# Designing a nanobody against a DUF433 protein

The target is a bacterial DUF433 domain-containing protein, shown here as a 106-residue chain that may be one domain of it. The binding site is mostly helical, with a short loop running through it.

Target sequence: MIEKSYVEKREGGYWVADSRVSLDSIVYAFLEGHTAESIQQSFPVLTLEQVYGSITYYLANGESIDAYLQEQQAAFEALKDKLRRRHPQMAQRMAEIKQQRQAAQA

Starting nanobody: DVQLQESGGGLVQAGGSLRLSCAASGSISSLLAIGWWRQAPGKEREFVARITKIGIIKLADSVKGRFTISIDSAENTLALQMNRLKPEDTAVYYCFAVRLGNYWGQGTQVTVSS

In silico complex, binder last:
Amino acid sequence: MIEKSYVEKREGGYWVADSRVSLDSIVYAFLEGHTAESIQQSFPVLTLEQVYGSITYYLANGESIDAYLQEQQAAFEALKDKLRRRHPQMAQRMAEIKQQRQAAQA
Amino acid sequence: DVQLQESGGGLVQAGGSLRLSCAASGSISSLLAIGWWRQAPGKEREFVARITKIGIIKLADSVKGRFTISIDSAENTLALQMNRLKPEDTAVYYCFAVRLGNYWGQGTQVTVSS
Repeated sequence: MIEKSYVEKREGGYWVADSRVSLDSIVYAFLEGHTAESIQQSFPVLTLEQVYGSITYYLANGESIDAYLQEQQAAFEALKDKLRRRHPQMAQRMAEIKQQRQAAQA
Repeated sequence: DVQLQESGGGLVQAGGSLRLSCAASGSISSLLAIGWWRQAPGKEREFVARITKIGIIKLADSVKGRFTISIDSAENTLALQMNRLKPEDTAVYYCFAVRLGNYWGQGTQVTVSS
């Protein structure tokens, strides 16, 4: 009798068991139309069994994993927007300080 | 068991636009993902774009900012809007769908002249 868990939930994320490969990576590759064999070639640290097990886990837990993926995408987009806003504000402030120094020296 | 039919391909000059459509035999809302791959002559197929059941979009880096993928739920069709086309976009474009396995259309030719 074999009892195997192919996916581990750690630190708010899902991971291929006994690895540092995220479940997200495997699921998105699958949703891009790649075969399990093609996915394994892209993640050579994994066995084909681990790839199939991860896909099967997703197929069996689709609602939970879809919700998780949506949360991760929203968090990523929010971080990107925050960093984009900080960089333009910093660049403009640096330009303003430069102009003030140049005007004071004229 | 999912049948896909592409349309909208053709000949266009560089810088032009085309809109591809993909009709699906079953409800697109029942699919895990739907999207596009392409294959240029003598090259391997390459991923272009997909949208997941929950609306997460991925575009290949080579088409980002030029291509837009969308679903018309009322017409049960997938669309690919291709703008600022380049000769390297010349390929057969295939619609694909993911459910328990992968399903493919027969492809539509896009030719971009220089």

Numbering is sequential along each chain, with no antibody scheme applied. The site includes the target's helical Tyr28, Phe30, Leu31 and Glu32, loop residues Gly33 and His34, and further helical residues from Tyr58 to Gln70.

All structures here, and all gains, losses and ties, are computed rather than measured. Mutations are always in the nanobody, and each design is compared with the parent sequence, meaning the best so far.

## Design 1: A33G/K58H/R99L

Q: True or false: A33G/K58H/R99L is predicted to outperform the parent sequence.

A: False, it is predicted to do far worse. In the parent, Ala33 touches the target's Leu31, Lys58 forms a salt bridge with its Glu32, and Arg99 is peripheral. The variant has no reliable placement. Losing the lysine's charge could matter, but no mutation can be singled out.

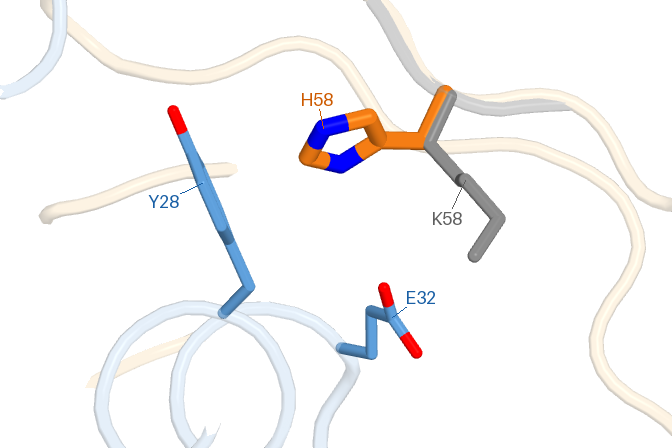
K58H near the target's Tyr28 and Glu32, overlaid on the parent's pose, with the old side chain gray, the new one orange and target residues blue. In every panel, a dashed line is a polar contact in that particular model; the text follows the consensus of the predictions, so the two can differ.

## Design 2: L32R/R50F/I56F

Q: Is L32R/R50F/I56F a predicted upgrade for binding?

A: No, it's a sideways move. In CDR1, Arg32 keeps leucine's contact with the target's Leu31 and adds Tyr58. In CDR2, Phe50 trades arginine's salt bridge to the target's Glu32 for contact with Tyr28 and Leu31, while Phe56 reaches its Leu69 and Gln70. Gains and losses may cancel.

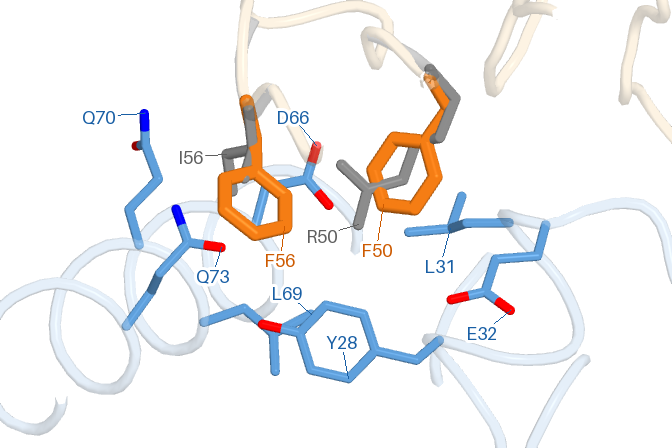
I56F and R50F around the target's Tyr28, Glu32 and Gln70, with the parent overlaid on the new pose.

## Design 3: I56F

Q: What is the expected affinity change for I56F alone?

A: A decrease. The ring retains isoleucine's contacts with the target's Tyr28 and Gln73 and adds Leu69 and Gln70. However, the binder's Arg50 loses its salt bridge to Glu32, suggesting that the bulk disturbs the neighboring fit.

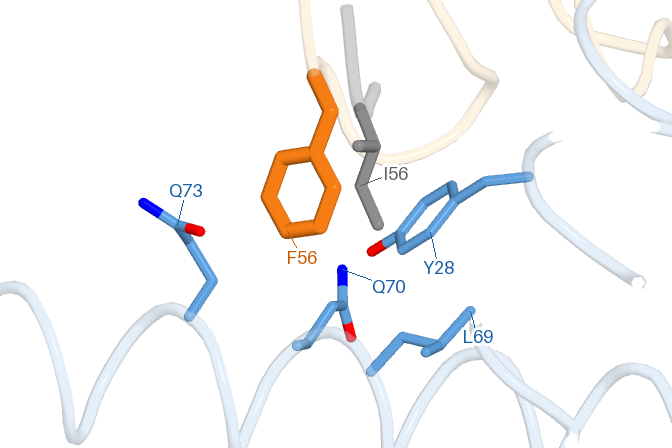
I56F beside the target's Tyr28, Leu69, Gln70 and Gln73.

## Design 4: L32R

Q: Assuming the L32R variant were built, would it beat the parent sequence?

A: Most likely yes, by prediction. Leucine rests against the target's Leu31, whereas arginine stretches along its Tyr58 and Leu59 and hydrogen-bonds to the Leu59 backbone. A long, greasy stem with a polar tip seems to suit this helix. L32R joins the parent sequence.

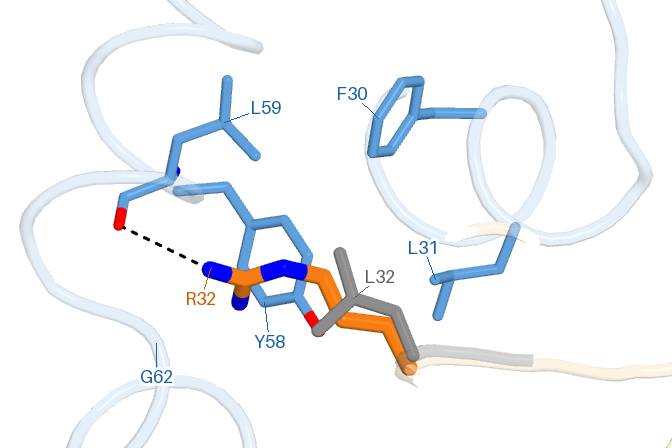
L32R with the target's Leu31, Tyr58 and Leu59.

## Design 5: I56F with Arg32 in place

Q: Which way is I56F predicted to shift affinity now?

A: Downward again. Phenylalanine gains the same contacts as before, and the binder's Arg50 lets go of both the target's Tyr28 and the Glu32 salt bridge. The ring appears to fit poorly in either background.

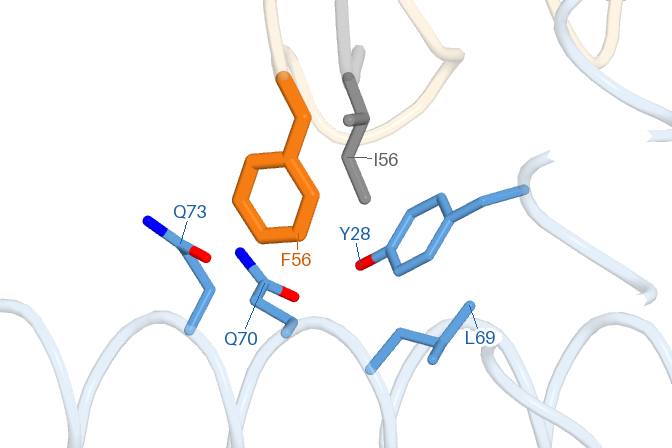
I56F in the Arg32 background, near the target's Tyr28, Leu69 and Gln70.

## Design 6: I56N

Q: True or false: I56N is expected to bind better than the parent sequence.

A: False, it is expected to underperform. Asparagine only grazes the target's Tyr28 and Gln73, where isoleucine sits snugly, and the binder's Arg50 also loses Tyr28. With the phenylalanine results, this points to a medium-sized hydrophobic side chain at position 56.

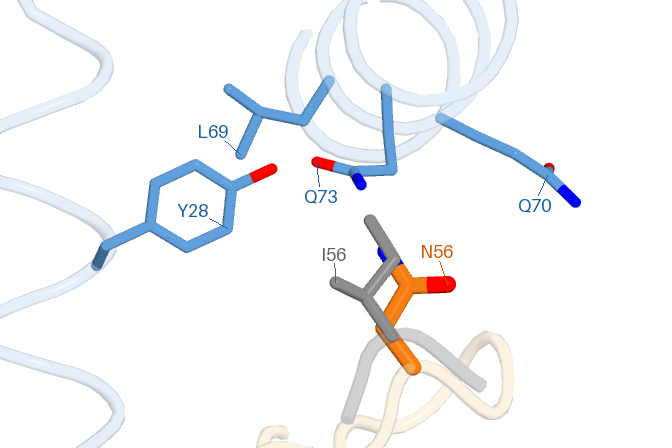
I56N facing the target's Tyr28 and Gln73.

## Design 7: V98M

Q: Is V98M an upgrade in predicted binding?

A: No, it's a large downgrade. Like valine, this CDR3 methionine lies against the target's Phe30 and Leu31. Nearby, the binder's Phe96 loses the target's Gly33 and Arg50 loses Tyr28, while Trp37 gains contact with Glu32 and Gly33. That reshuffle doesn't readily explain so steep a drop.

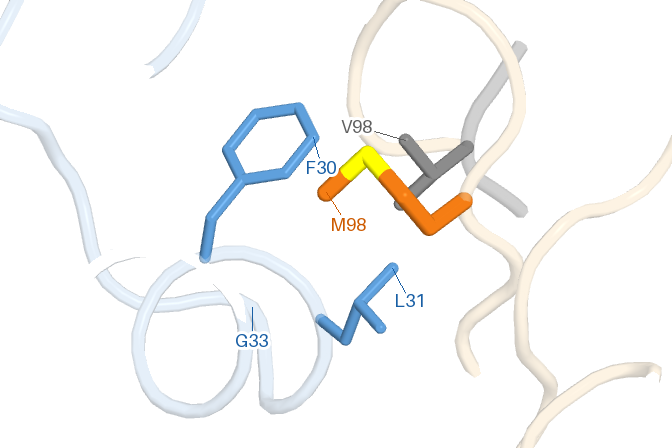
V98M against the target's Phe30, Leu31 and Gly33.

## Design 8: R32N/A33Q/I54F

Q: What affinity change is expected for R32N/A33Q/I54F?

A: A large decrease. The mutations shorten Arg32, enlarge Ala33 beside the target's Leu31, and put a ring where Ile54 meets its Asp66, Leu69 and Gln70. No dependable binding geometry emerges, so lost reach and added crowding both remain suspects.

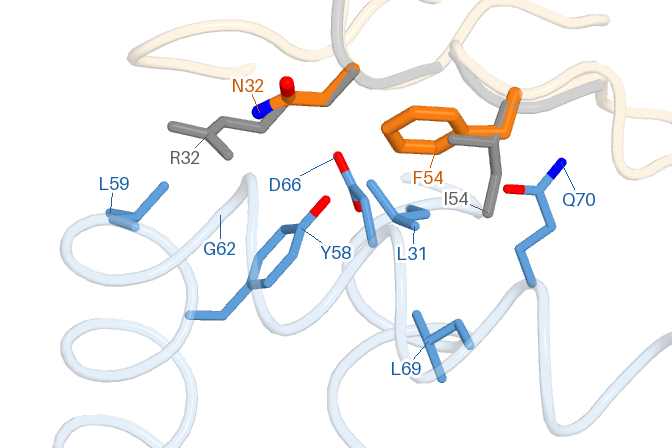
I54F and R32N overlaid on the parent's pose, near the target's Tyr58, Leu59, Asp66 and Gln70.

## Design 9: R50Y

Q: If built, would the R50Y variant be expected to beat the parent sequence?

A: Probably not; it would fall short. Tyrosine still touches the target's Glu32 and swaps Tyr28 for Leu31, but a neutral ring cannot form arginine's salt bridge. The missing charge is a plausible cause.

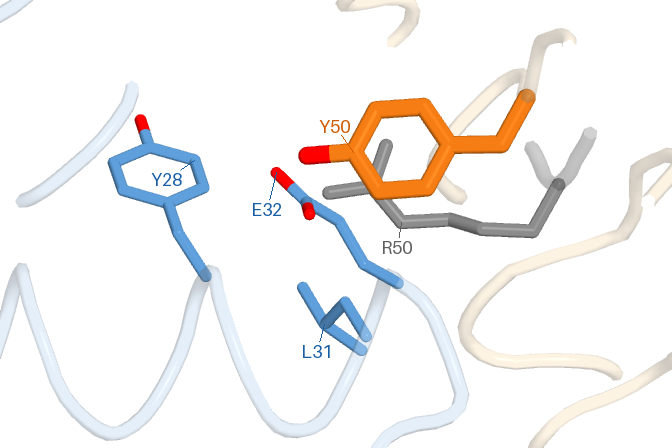
R50Y among the target's Tyr28, Leu31 and Glu32.

## Design 10: F96H

Q: In which direction is F96H predicted to move affinity?

A: Sharply downward. The binder's Phe96 covers the target's Glu32 and Gly33, but the smaller, more polar histidine holds no lasting contact. The binder's Asn102 also comes away from Gly33, and Arg50 from Tyr28. Phenylalanine probably helps seat CDR3 on the target's loop.

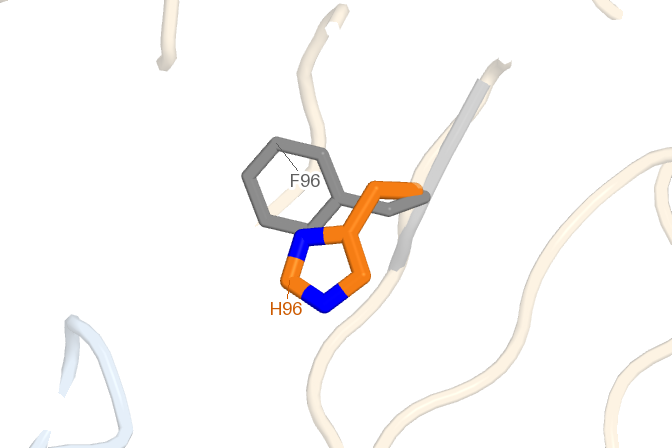
F96H with the parent overlaid on the new pose, and no target residue close enough to draw.

## Design 11: I54M/V98R/N102G

Q: True or false: I54M/V98R/N102G is predicted to outdo the parent sequence.

A: False, the two are predicted to tie. Arg98 keeps valine's contacts and adds hydrogen bonds to the target's Phe30 and His34 backbone. Meanwhile, Gly102 gives up asparagine's bond to the target's Gly33, Met54 loses Leu69, and Arg32 loses its bond to Leu59. These may offset one another. Evidently, a long side chain can fit at position 98 in this combination.

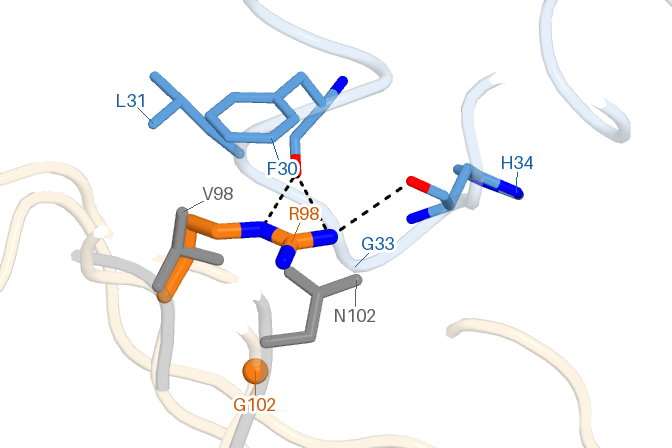
V98R and N102G by the target's Phe30, Gly33 and His34.

## Design 12: R50K/I56V/R99K

Q: Is R50K/I56V/R99K an expected upgrade?

A: No, it's a steep downgrade. Each swap preserves charge or hydrophobicity, yet the variant finds no convincing pose. The binder's Arg50 and Ile56 both lean on the target's Tyr28 in the parent, so shortening them together may be costly, though neither is isolated.

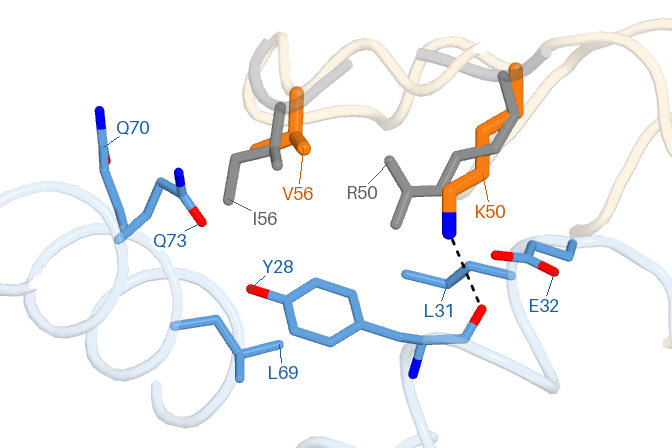
R50K and I56V near the target's Tyr28, Glu32 and Gln73.

## Design 13: R32G

Q: What is the expected effect of R32G on affinity?

A: A large decrease. Glycine removes the side chain that spans the target's Tyr58 and Leu59, and the binder's placement becomes uncertain. Since leucine is workable here, the likely problem is lost bulk, perhaps with a floppier CDR1.

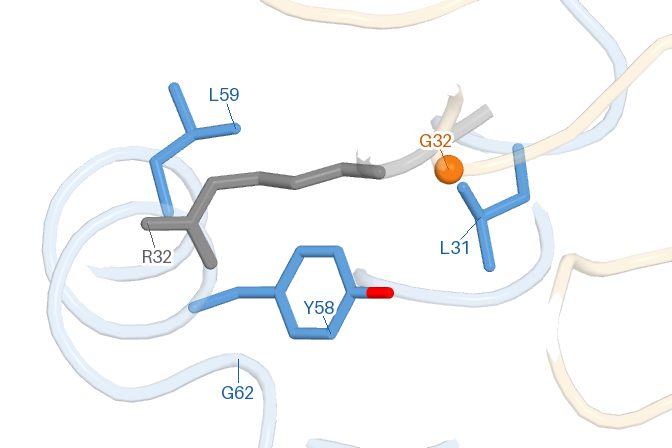
R32G opposite the target's Tyr58 and Leu59.

## Design 14: T52M/I54L/L100E

Q: Assuming T52M/I54L/L100E were built, would it beat the parent sequence?

A: The prediction is yes. The binder's Thr52 only brushes the target's Leu31, while Met52 settles against both Tyr28 and Leu31. Leu54 keeps the target's Asp66 and Gln70 but loses Leu69, and Glu100 stays peripheral.

The binder's Arg50 loses Tyr28 and its Glu32 salt bridge, so that bridge is dispensable here. Methionine's hydrophobic contacts may compensate, but the credit belongs to the trio, and all three are carried forward.

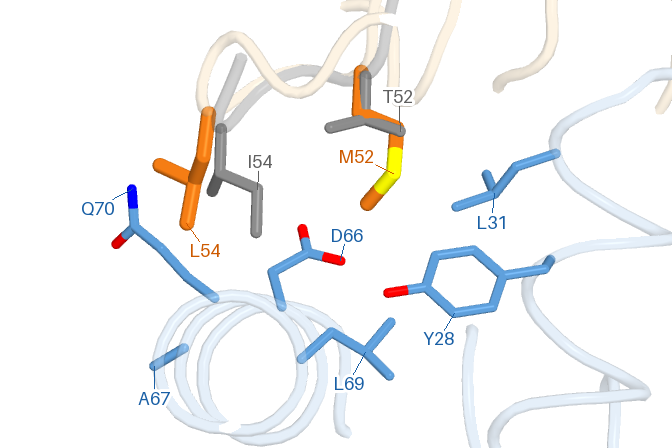
I54L and T52M with the target's Tyr28, Leu31, Asp66 and Gln70.

## Design 15: L54M/V98I/R99M

Q: Which way is L54M/V98I/R99M predicted to shift affinity?

A: Downward. Met54 and Ile98 keep their predecessors' partners, and Met99 loses only glancing contacts. Elsewhere, the binder's Lys58 slips off the target's Glu32 and Asn102 detaches from Gly33. Those indirect losses may explain the decline.

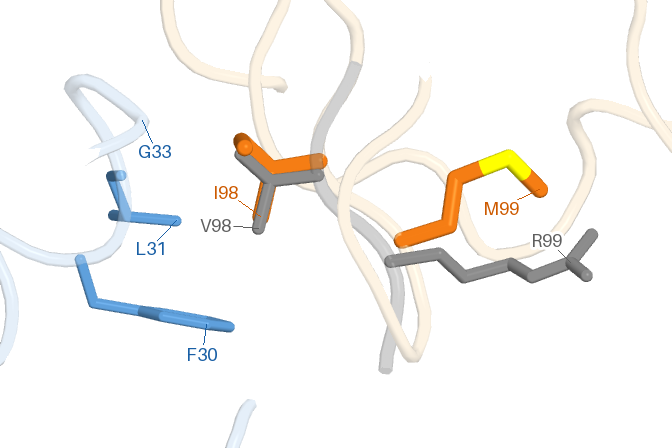
V98I and R99M near the target's Phe30, Leu31 and Gly33.

## Design 16: N102H

Q: True or false: N102H is predicted to outperform the parent sequence.

A: True. Asparagine touches the target's Gly33 and hydrogen-bonds to its backbone. Histidine bonds to the Phe30 backbone instead and lies against Phe30, Gly33 and His34. Its ring seems to cover more of the loop while still supplying a hydrogen bond. N102H is kept.

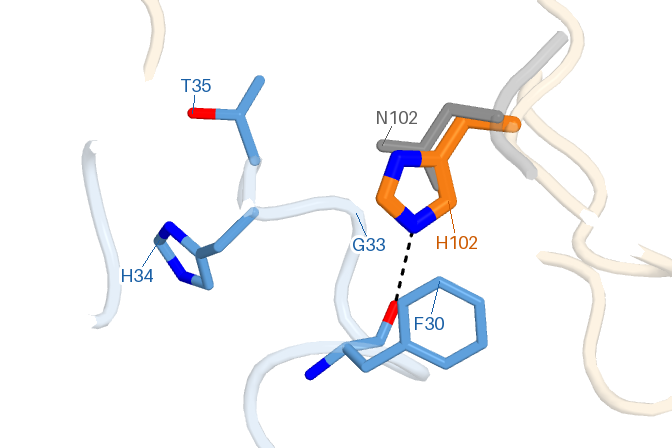
N102H beside the target's Phe30, Gly33 and His34.

## What this target wants

The best design carries L32R/T52M/I54L/L100E/N102H. It is predicted to bind far better than the starting nanobody, with a confidently modelled interface.

Final sequence: DVQLQESGGGLVQAGGSLRLSCAASGSISSLRAIGWWRQAPGKEREFVARIMKLGIIKLADSVKGRFTISIDSAENTLALQMNRLKPEDTAVYYCFAVREGHYWGQGTQVTVSS

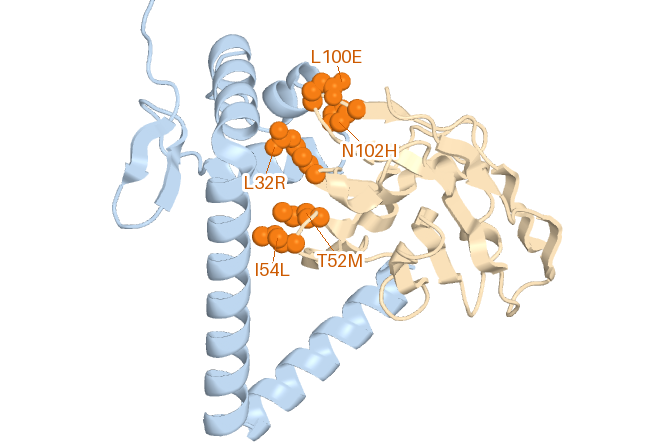
The final complex, with the target pale blue, the binder pale orange and side chains that differ from the start as orange spheres.

The predictions favor hydrophobic cover over the target's Tyr28, Phe30 and Leu31, supplied by the binder's Ala33, Met52 and Val98. Leu54 and a medium-sized aliphatic residue at position 56 meet the helix around the target's Gln70.

The target's Glu32 and adjoining loop are cradled by the binder's aromatic Trp37, Phe47 and Phe96. Arg50 lies alongside, and Lys58 provides the final salt bridge. The clearest single gains come from side chains that combine surface contact with a bond to the target's backbone: arginine at binder position 32 and histidine at 102.

As single mutations, the predictions disfavor glycine at 32, tyrosine at 50, phenylalanine or asparagine at 56, histidine at 96 and methionine at 98. They also warn against adding contacts at one position while loosening its neighbors.